Side-chain edits in a nanobody against a Flavobacteriaceae outer membrane beta-barrel protein

The starting design was a 120-residue nanobody (VHH), modelled against an outer membrane protein beta-barrel domain-containing protein from Flavobacteriaceae. All structures and outcomes described here are computed predictions that have not been verified by measurement. Residues are numbered sequentially along each chain, not by an antibody scheme.

Target sequence: MKSKLYWILILALALNLNAQESKFDIEANFPIAIGDNFLGDNHNGIIDLGINYRFLQKEILNLGVSANFGFFKNTKSGATDQNQLFDVKTIPIQPRLFAEFNIPNLEKLRPQVGIGYSILIFNADWADNRDDELPADIDDSEEGFNFNLGIAYDLSEKFFLQAQYDFVKIRVENGVPDISYNTNINILKFGIGYKL

Starting nanobody sequence: QVQLQESGGGLVQAGGSLRLSCAASGRTDRLFAMAWFRQTPGKEREFVAAILLNPVSTLYADSVKGRLTISRGNAKNTVSLQMNVLKPDDTAVYYCAAYRYIRGDVFSYWGQGTQVTVSS

Predicted complex (target, then binder):
């Protein structure tokens, strides 16, 4: 009998989600690591892709979940080093819970705030200018709390512009000093979204 | 914070052999690669050979391929450079480098260098 009750509750939740004006949207952003920290000093942003889903939509407040996937490349390691041996990349994965506000008389403008988690995947390979196949690949990851602020502006029923700010607090390990340079990451994102 | 101790340099006649050794100590956590570079007066530092420590993978400059061999030493964080059929052009200061991989960054550390002199 308890398993049937859980199925009924799951079905009721699914029906409530379908009865609300819940919508997916996708986004593509240009990410910019800023500030005096290891990511801001050493990595250039390439692209950030995201998906958002609003499970609750009310008159003044929407609640949702999102995930963003970033790509950064360390371009400083080779700019002044004639003996560069390695290619280095950073890939953030950022699941978040967010709130979005519907402002009366400013309906196109949607402020957002979110909290979540960031998983930074670091990858290093031999530099591409070597002509031999090299079986070397070095992966590592660090992770931490993510706070997000954002604002979206609707251009149409389907398209919106946005600016986002991510603060990430990384938990350092393996003898990395616990100082703000190593733990506090700041990312600006500017992009376009599409409502599915 | 990584200290590198090079040894094995010296004077040798052309056609001879030398074995250089380098040991890393201090902050060696996340040390993943070591390399040899060389420099002659008035020239830029030249890459010679590199090795990943675990798993082992090697990389050579074209100018030394087949004559010089980098290998992992018997002690932890130690590498050797076996130098065979030495030429006067191999005369240089040989530097050991060590690399730590931290958080998407590669940090390099350098030894003081050891002189190799090849007489004709």
């Amino acid at each position: 009998m308890k398993s049937k009750l859980y199925w009924i509750l799951i079905l009721a939740l699914a029906l409530n989600l379908n009865a609300q004006e819940s919508k997916f949207d996708i986004e593509a952003n240009f990410p910019i690591a800023i500030g005096d920290n290891f990511l801001g000093d050493n990595h250039n942003g390439i692209i950030d892709l995201g998906i958002n889903y609003r499970f609750l939509q009310k008159e003044i407040l929407n609640l949702g979940v999102s995930a963003n996937f970033g790509f950064f490349k360390n371009t400083k390691s080779g700019a002044t080093d004639q003996n560069q041996l390695f290619d280095v990349k950073t890939i953030p994965i950022q699941p978040r819970l967010f709130a979005e506000f519907n402002i009366p008389n400013l309906e196109k403008l949607r402020p957002q705030v979110g909290i979540g988690y960031s998983i930074l995947i670091f990858n290093a390979d031999w530099a591409d200018n070597r002509d031999d196949e090299l079986p070397a690949d070095i992966d590592d990851s660090e992770e931490g709390f993510n706070f997000n602020l954002g604002i979206a502006y609707d251009l149409s029923e389907k398209f919106f512009l946005q600016a986002q700010y991510d603060f990430v607090k990384i938990r350092v390990e393996n003898g990395v000093p616990d100082i703000s340079y190593n733990t506090n990451i700041n990312i600006l994102k500017f992009g376009i979204g599409y409502k599915l | 914070q990584v200290q590198l101790q090079e040894s094995g340099g010296g004077l040798v006649q052309a056609g001879g052999s030398l074995r250089l050794s380098c040991a890393a100590s201090g902050r060696t956590d996340r040390l993943f690669a070591m390399a040899w570079f060389r420099q002659t007066p008035g020239k830029e530092r030249e890459f010679v050979a590199a090795i990943l420590l675990n798993p082992v993978s090697t990389l050579y400059a074209d100018s030394v391929k087949g004559r010089l061999t980098i290998s992992r030493g018997n002690a932890k964080n130690t590498v050797s450079l076996q130098m065979n059929v030495l030429k006067p052009d191999d005369t240089a200061v040989y530097y050991c480098a060590a690399y730590r991989y931290i958080r998407g960054d590669v940090f390099s550390y350098w030894g003081q260098g050891t002189q190799v002199t090849v007489s004709s």

The nanobody engaged the target with all three CDR loops and part of its framework. Binder F32, F47, Y99 and V106 gathered around target L85 and F86, while CDR2 covered target W126. In CDR3, Y101 lay against target F122 and A124, R103 reached target F38 and E142, and G104 and D105 hydrogen-bonded to target N74. R30 in CDR1 formed a salt bridge with target D140. Each round applied an edit to the baseline, meaning the best design up to that point.

In round 1, engineering G104S into the baseline loosened predicted binding. The backbone of this CDR3 glycine had hydrogen-bonded to target N74. The serine variant could not be placed reliably on the target, so its contacts were unknown. The loop may need the small size or backbone freedom of glycine here, and G104 was retained.

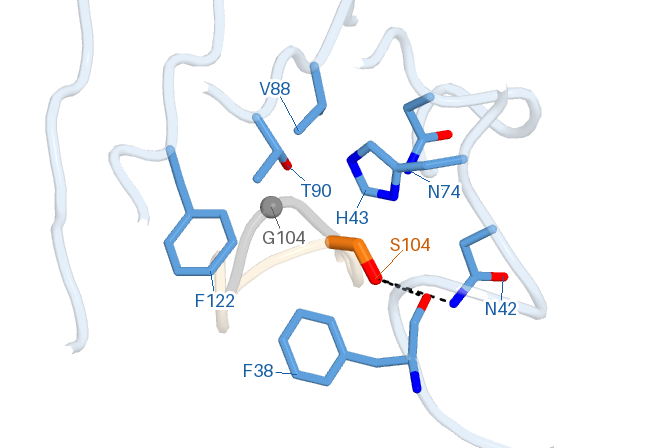
The G104S edit, with the old residue in gray, the new side chain in orange and target residues including N42, H43 and N74 in blue. The close-ups each come from a single predicted structure, whose polar contacts are dashed; the description keeps to bonds found in a majority of the models.

In round 2, introducing R103L increased the predicted affinity. The CDR3 arginine had formed a salt bridge with target E142 and hydrogen bonds with target N182. Leucine gave these up but still rested against target F38, E142, V176 and N182. This partly hydrophobic site may suit a compact nonpolar side chain better than a charged one, which must shed water to enter. R103L was carried forward.

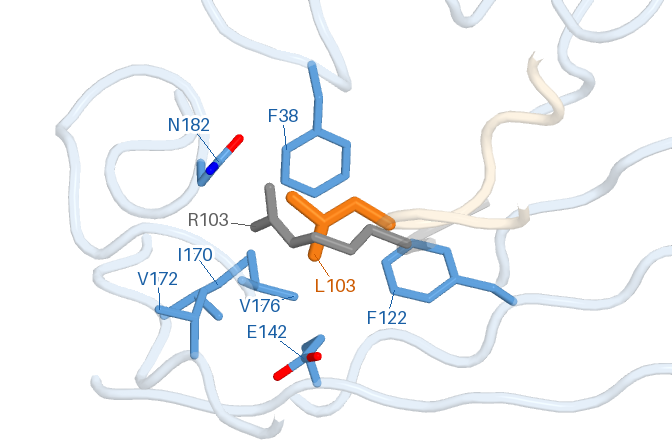
The R103L edit among target F38, F122, E142, V176 and N182.

In round 3, the modelled interaction was essentially unaffected by L59K. The CDR2 leucine had touched target W126 and R130, whereas lysine touched only W126, presumably through its aliphatic stem. Elsewhere, binder A50 gained contact with target L85, while binder F37 and V106 parted from target N83 and G78, respectively. The baseline kept L59.

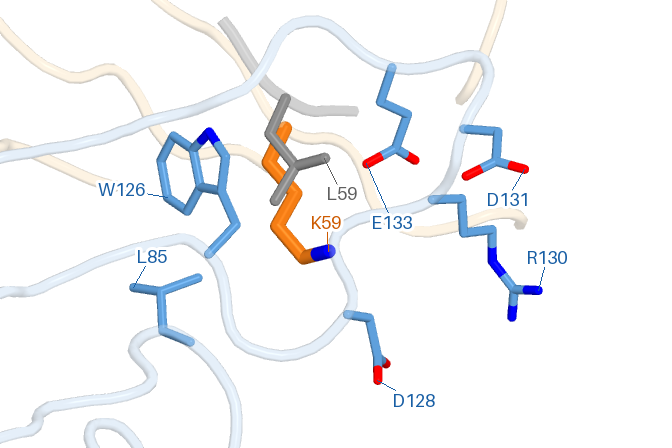
The L59K edit with target L85, W126, D128 and R130.

Engineered into the baseline in round 4, L103F greatly loosened predicted binding. Phenylalanine met the same target residues as leucine and also reached target V172, while binder V106 lost contact with target G78. These small differences did not explain so large a penalty, although a rigid, bulky ring may fit the site poorly and strain CDR3. Leucine stayed.

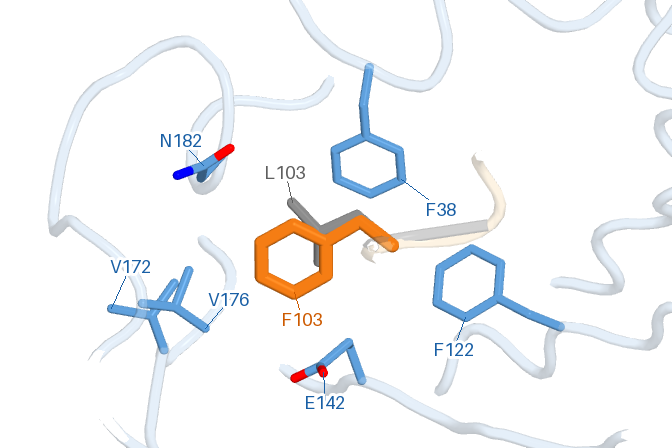
The L103F edit among target F38, E142, V172, V176 and N182.

Introducing G104Y in round 5 sharply decreased the predicted affinity. Glycine had linked CDR3 to target N74 through its backbone, but the tyrosine variant yielded no trustworthy bound arrangement. Both a small and a large side chain had now been disfavored, which suggested that this position has little tolerance for either. The edit was dropped.

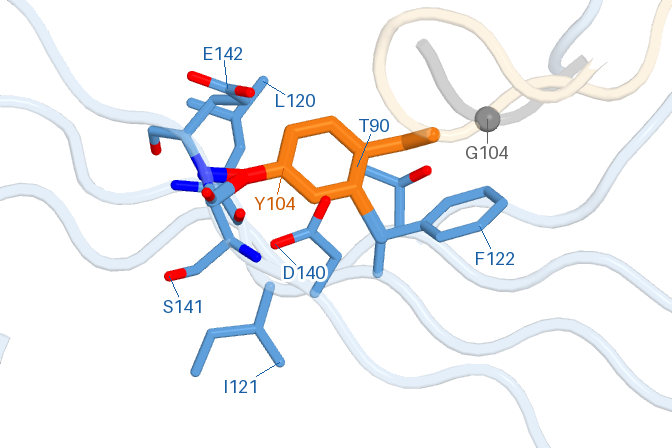
The G104Y edit with target T90, F122, D140 and E142.

In round 6, the modelled interaction benefited from Y101L. The CDR3 tyrosine had contacted target V88, F122, A124 and I138 and hydrogen-bonded to the backbone of target N123. Of these, leucine kept only V88, and binder V106 lost its contact with target G78. The contacts therefore did not account for the gain, though a smaller hydrophobic side chain may settle more easily against these strands. Y101L joined R103L in the baseline.

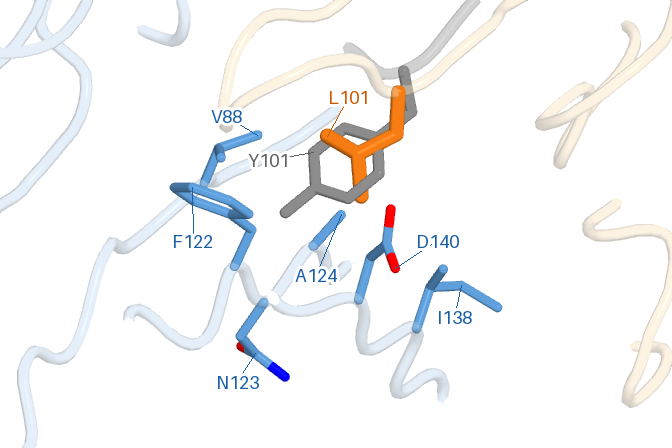
The Y101L edit beside target V88, F122, N123, A124 and I138.

Built into the baseline in round 7, R27H roughly preserved predicted binding. The CDR1 arginine had only grazed target G175, and histidine made no persistent contact. The position appeared too peripheral to contribute much, and R27 remained.

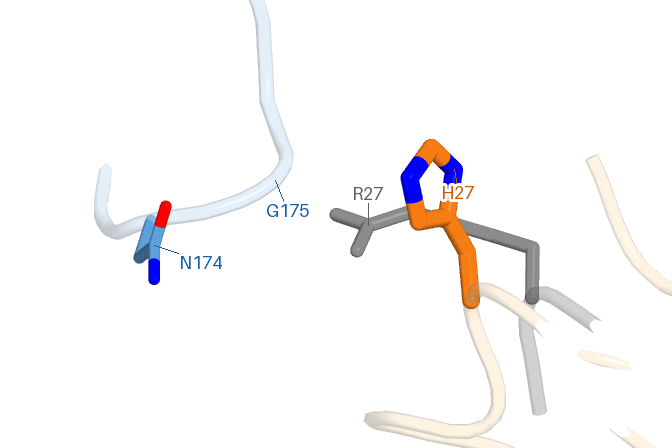
The R27H edit with target N174 and G175.

In round 8, introducing A35P decreased the predicted affinity. Alanine, at the end of CDR1, had only brushed target L85. Proline made fuller contact with it, but binder S57 lost a hydrogen bond to target W126 and binder V106 came away from target F86. Proline restricts the backbone and lacks an amide hydrogen, so it may have distorted the strand supporting the loops. The edit was not kept.

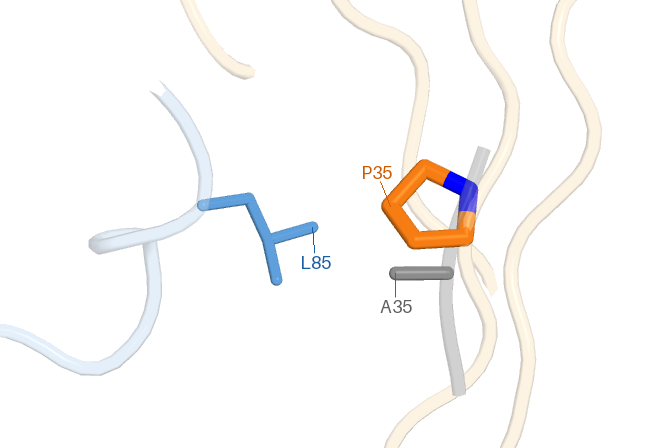
The A35P edit beside target L85.

In round 9, the computed interaction benefited from L52K. The CDR2 leucine had lain against target W126, A136 and I138. Lysine kept the W126 contact, hydrogen-bonded to the backbone of target A124 and formed salt bridges with target D137 and D139. Binder L101 also gained contact with target D139, while binder F32 and L103 lost contacts with target I138 and F122, respectively. Lysine probably suited the site because its stem could cover the tryptophan while its charged tip reached the neighboring acids. L52K was carried forward with Y101L/R103L.

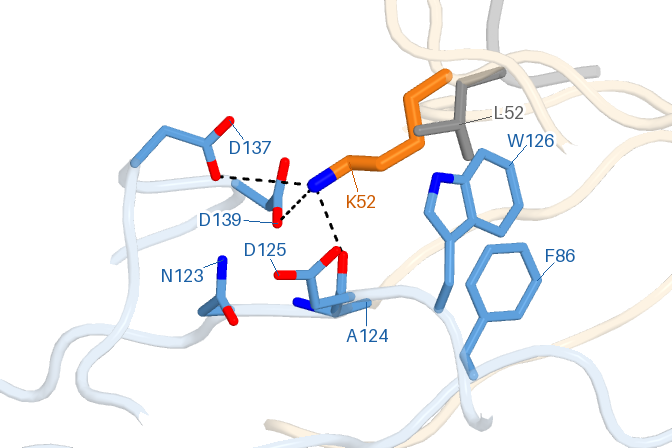
The L52K edit among target A124, W126, D137 and D139.

Engineering D29N into the baseline in round 10 left predicted binding about the same. The CDR1 aspartate had made only glancing contact with target N174. Asparagine hydrogen-bonded to that residue's backbone, but binder R30 lost its own bond there, so one interaction apparently replaced the other. The baseline kept D29.

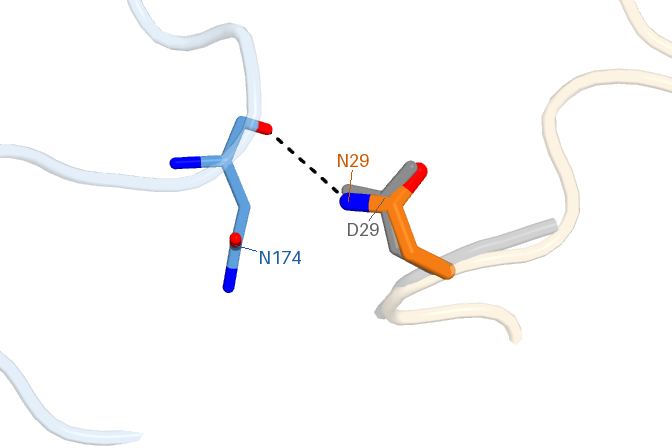
The D29N edit beside target N174.

Introducing S57T in round 11 left the expected affinity essentially unchanged. The CDR2 serine had both rested against target W126 and hydrogen-bonded to it. Threonine, which also carries a hydroxyl, kept the bond without the packing, and its extra methyl group brought no evident advantage. Serine was retained.

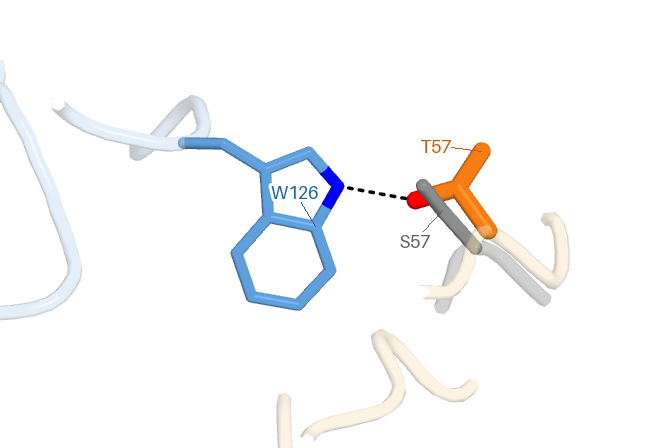
The S57T edit beside target W126.

In round 12, the modelled interaction suffered with A33E. The CDR1 alanine had sat against target F86. Glutamate kept that contact and added packing and a hydrogen bond with target W126, but the surroundings rearranged. Binder F37 and F47 gained contact with target W126, and binder F32 with target D139. Meanwhile, F37 left target N83 and L85, and binder R30 lost its bond to target N174. Fitting a longer, charged side chain among aromatic rings probably cost more than the new bond returned, and A33 stayed.

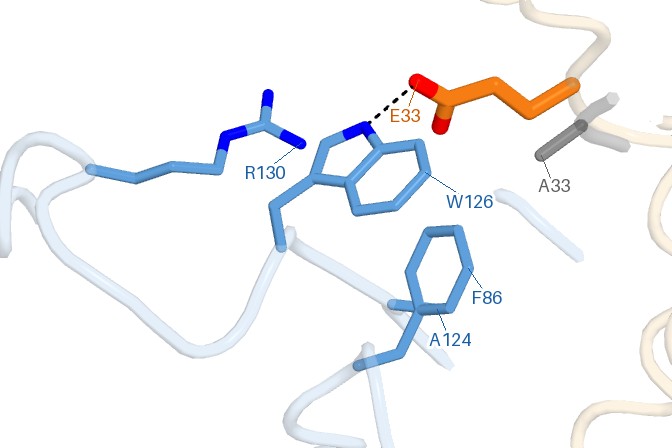
The A33E edit with target F86, A124, W126 and R130.

Engineered into the baseline in round 13, the reversion L103R loosened predicted binding. Arginine recovered the salt bridge with target E142 and made a backbone hydrogen bond to target D140, but lacked leucine's contact with target V176. Other CDR3 residues gained contacts with target S77 and N123. However, binder K52 lost its salt bridges to target D137 and D139, and binder R30 its bond to target N174. Leucine had also been preferred before K52 was present, so the lost bridges were probably only part of the cause. L103 remained.

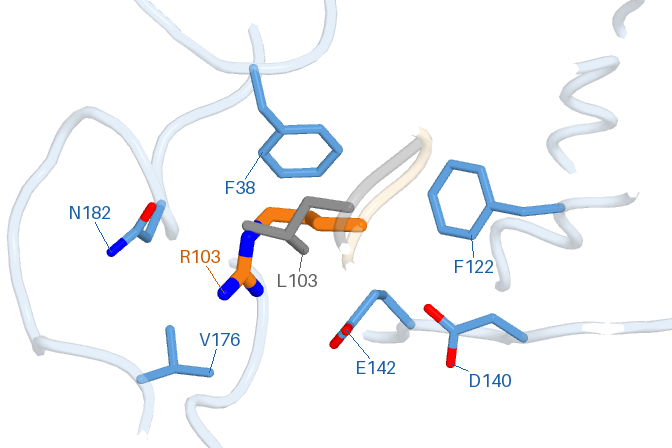
The L103R edit among target F38, D140, E142, V176 and N182.

In round 14, introducing R30K made little difference to the predicted affinity. The CDR1 arginine had formed salt bridges with target D140 and E142 and a hydrogen bond to the backbone of target N174. Lysine kept the bridges and exchanged that bond for a salt bridge with target E173. Either positive side chain seemed to serve this acidic patch, and the baseline kept R30.

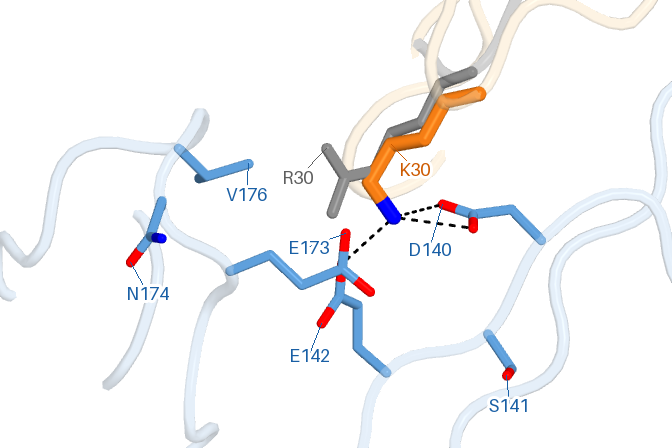
The R30K edit with target D140, E142, E173 and N174.

In round 15, the computed interaction was largely unaffected by D105E. Glutamate reproduced the CDR3 aspartate's hydrogen bonds to target N42 and N74 and added packing against N42. These amides appeared to accept a carboxylate at either length. D105 was retained.

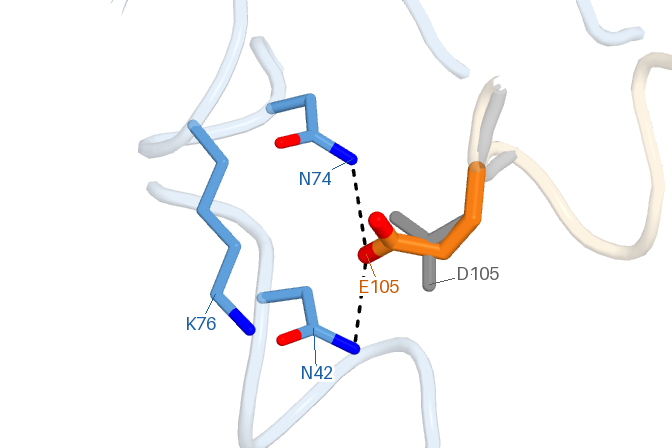
The D105E edit beside target N42, N74 and K76.

Built into the baseline in round 16, L101P greatly weakened predicted binding. Leucine by then contacted target V88, F122, A124, D139 and D140, whereas proline only skimmed F122, A124 and D140, and the nanobody moved on the target. New contacts appeared, including a salt bridge from binder R100 to target D140, but binder F37 left target N83 and L85, and binder R30 lost its bond to target N174. Proline probably both underfilled the site and bent CDR3 out of shape. The edit was discarded.

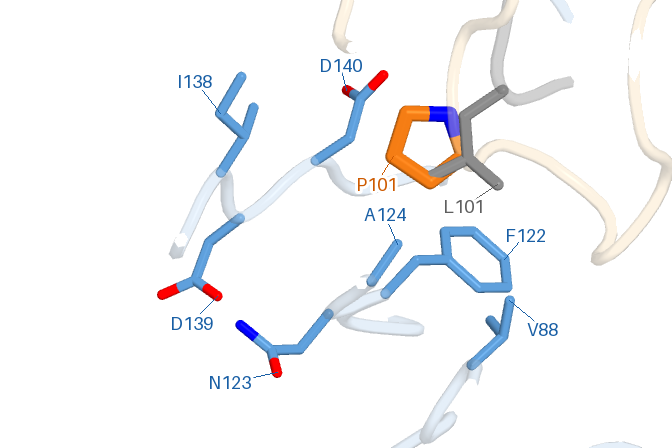
The L101P edit with target V88, F122, A124, D139 and D140.

Introducing P55N in round 17 left the predicted affinity about where it was. The CDR2 proline had leaned on target D137, and asparagine hydrogen-bonded to it instead, while binder R30 lost its bond to target N174. The changes may have offset each other, and P55 stayed.

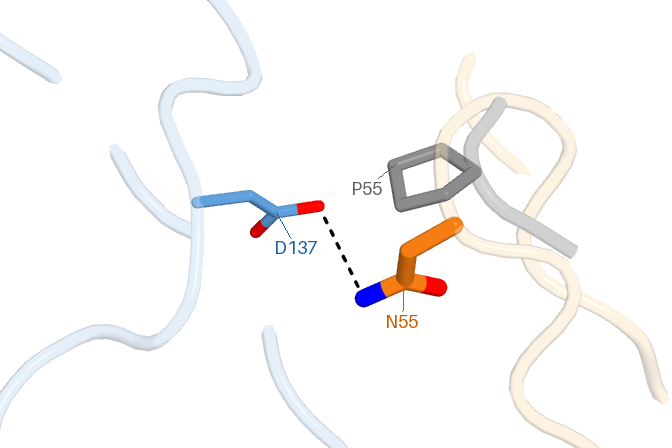
The P55N edit beside target D137.

The best design overall was L52K/Y101L/R103L. It was predicted to bind far better than the starting nanobody, and its interface was modelled with confidence.

Final nanobody sequence: QVQLQESGGGLVQAGGSLRLSCAASGRTDRLFAMAWFRQTPGKEREFVAAIKLNPVSTLYADSVKGRLTISRGNAKNTVSLQMNVLKPDDTAVYYCAAYRLILGDVFSYWGQGTQVTVSS

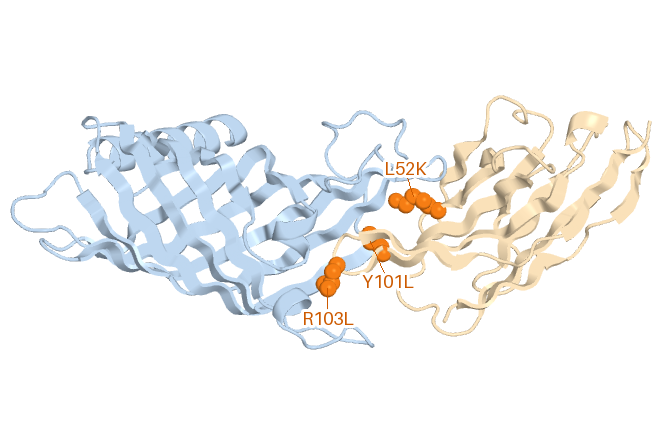
The whole final complex, with the target in pale blue, the binder in pale orange and the side chains of L52K/Y101L/R103L as orange spheres.

Taken together, the predictions favored a binder with medium-sized aliphatic side chains in CDR3 and positive charge facing the target's acidic stretch. Leucine was the best residue tried at binder position 101, against target V88, F122 and A124, and at position 103, against target F38 and V176. Lysine was favored at binder position 52, where it spanned target W126, D137 and D139, and either arginine or lysine served at position 30, opposite target D140 and E142. Binder position 57 accepted either serine or threonine toward target W126, and position 105 either acid toward target N42 and N74. Binder F32, F37, F47, Y99 and V106 covered target L85 and F86, although they were never varied.

The predictions disfavored replacing binder G104 with serine or tyrosine, placing proline at position 35 or 101, putting glutamate at position 33, and using phenylalanine or arginine at position 103. An added contact was not enough by itself, since several edits gained one locally, disturbed others across the interface and lowered the predicted affinity.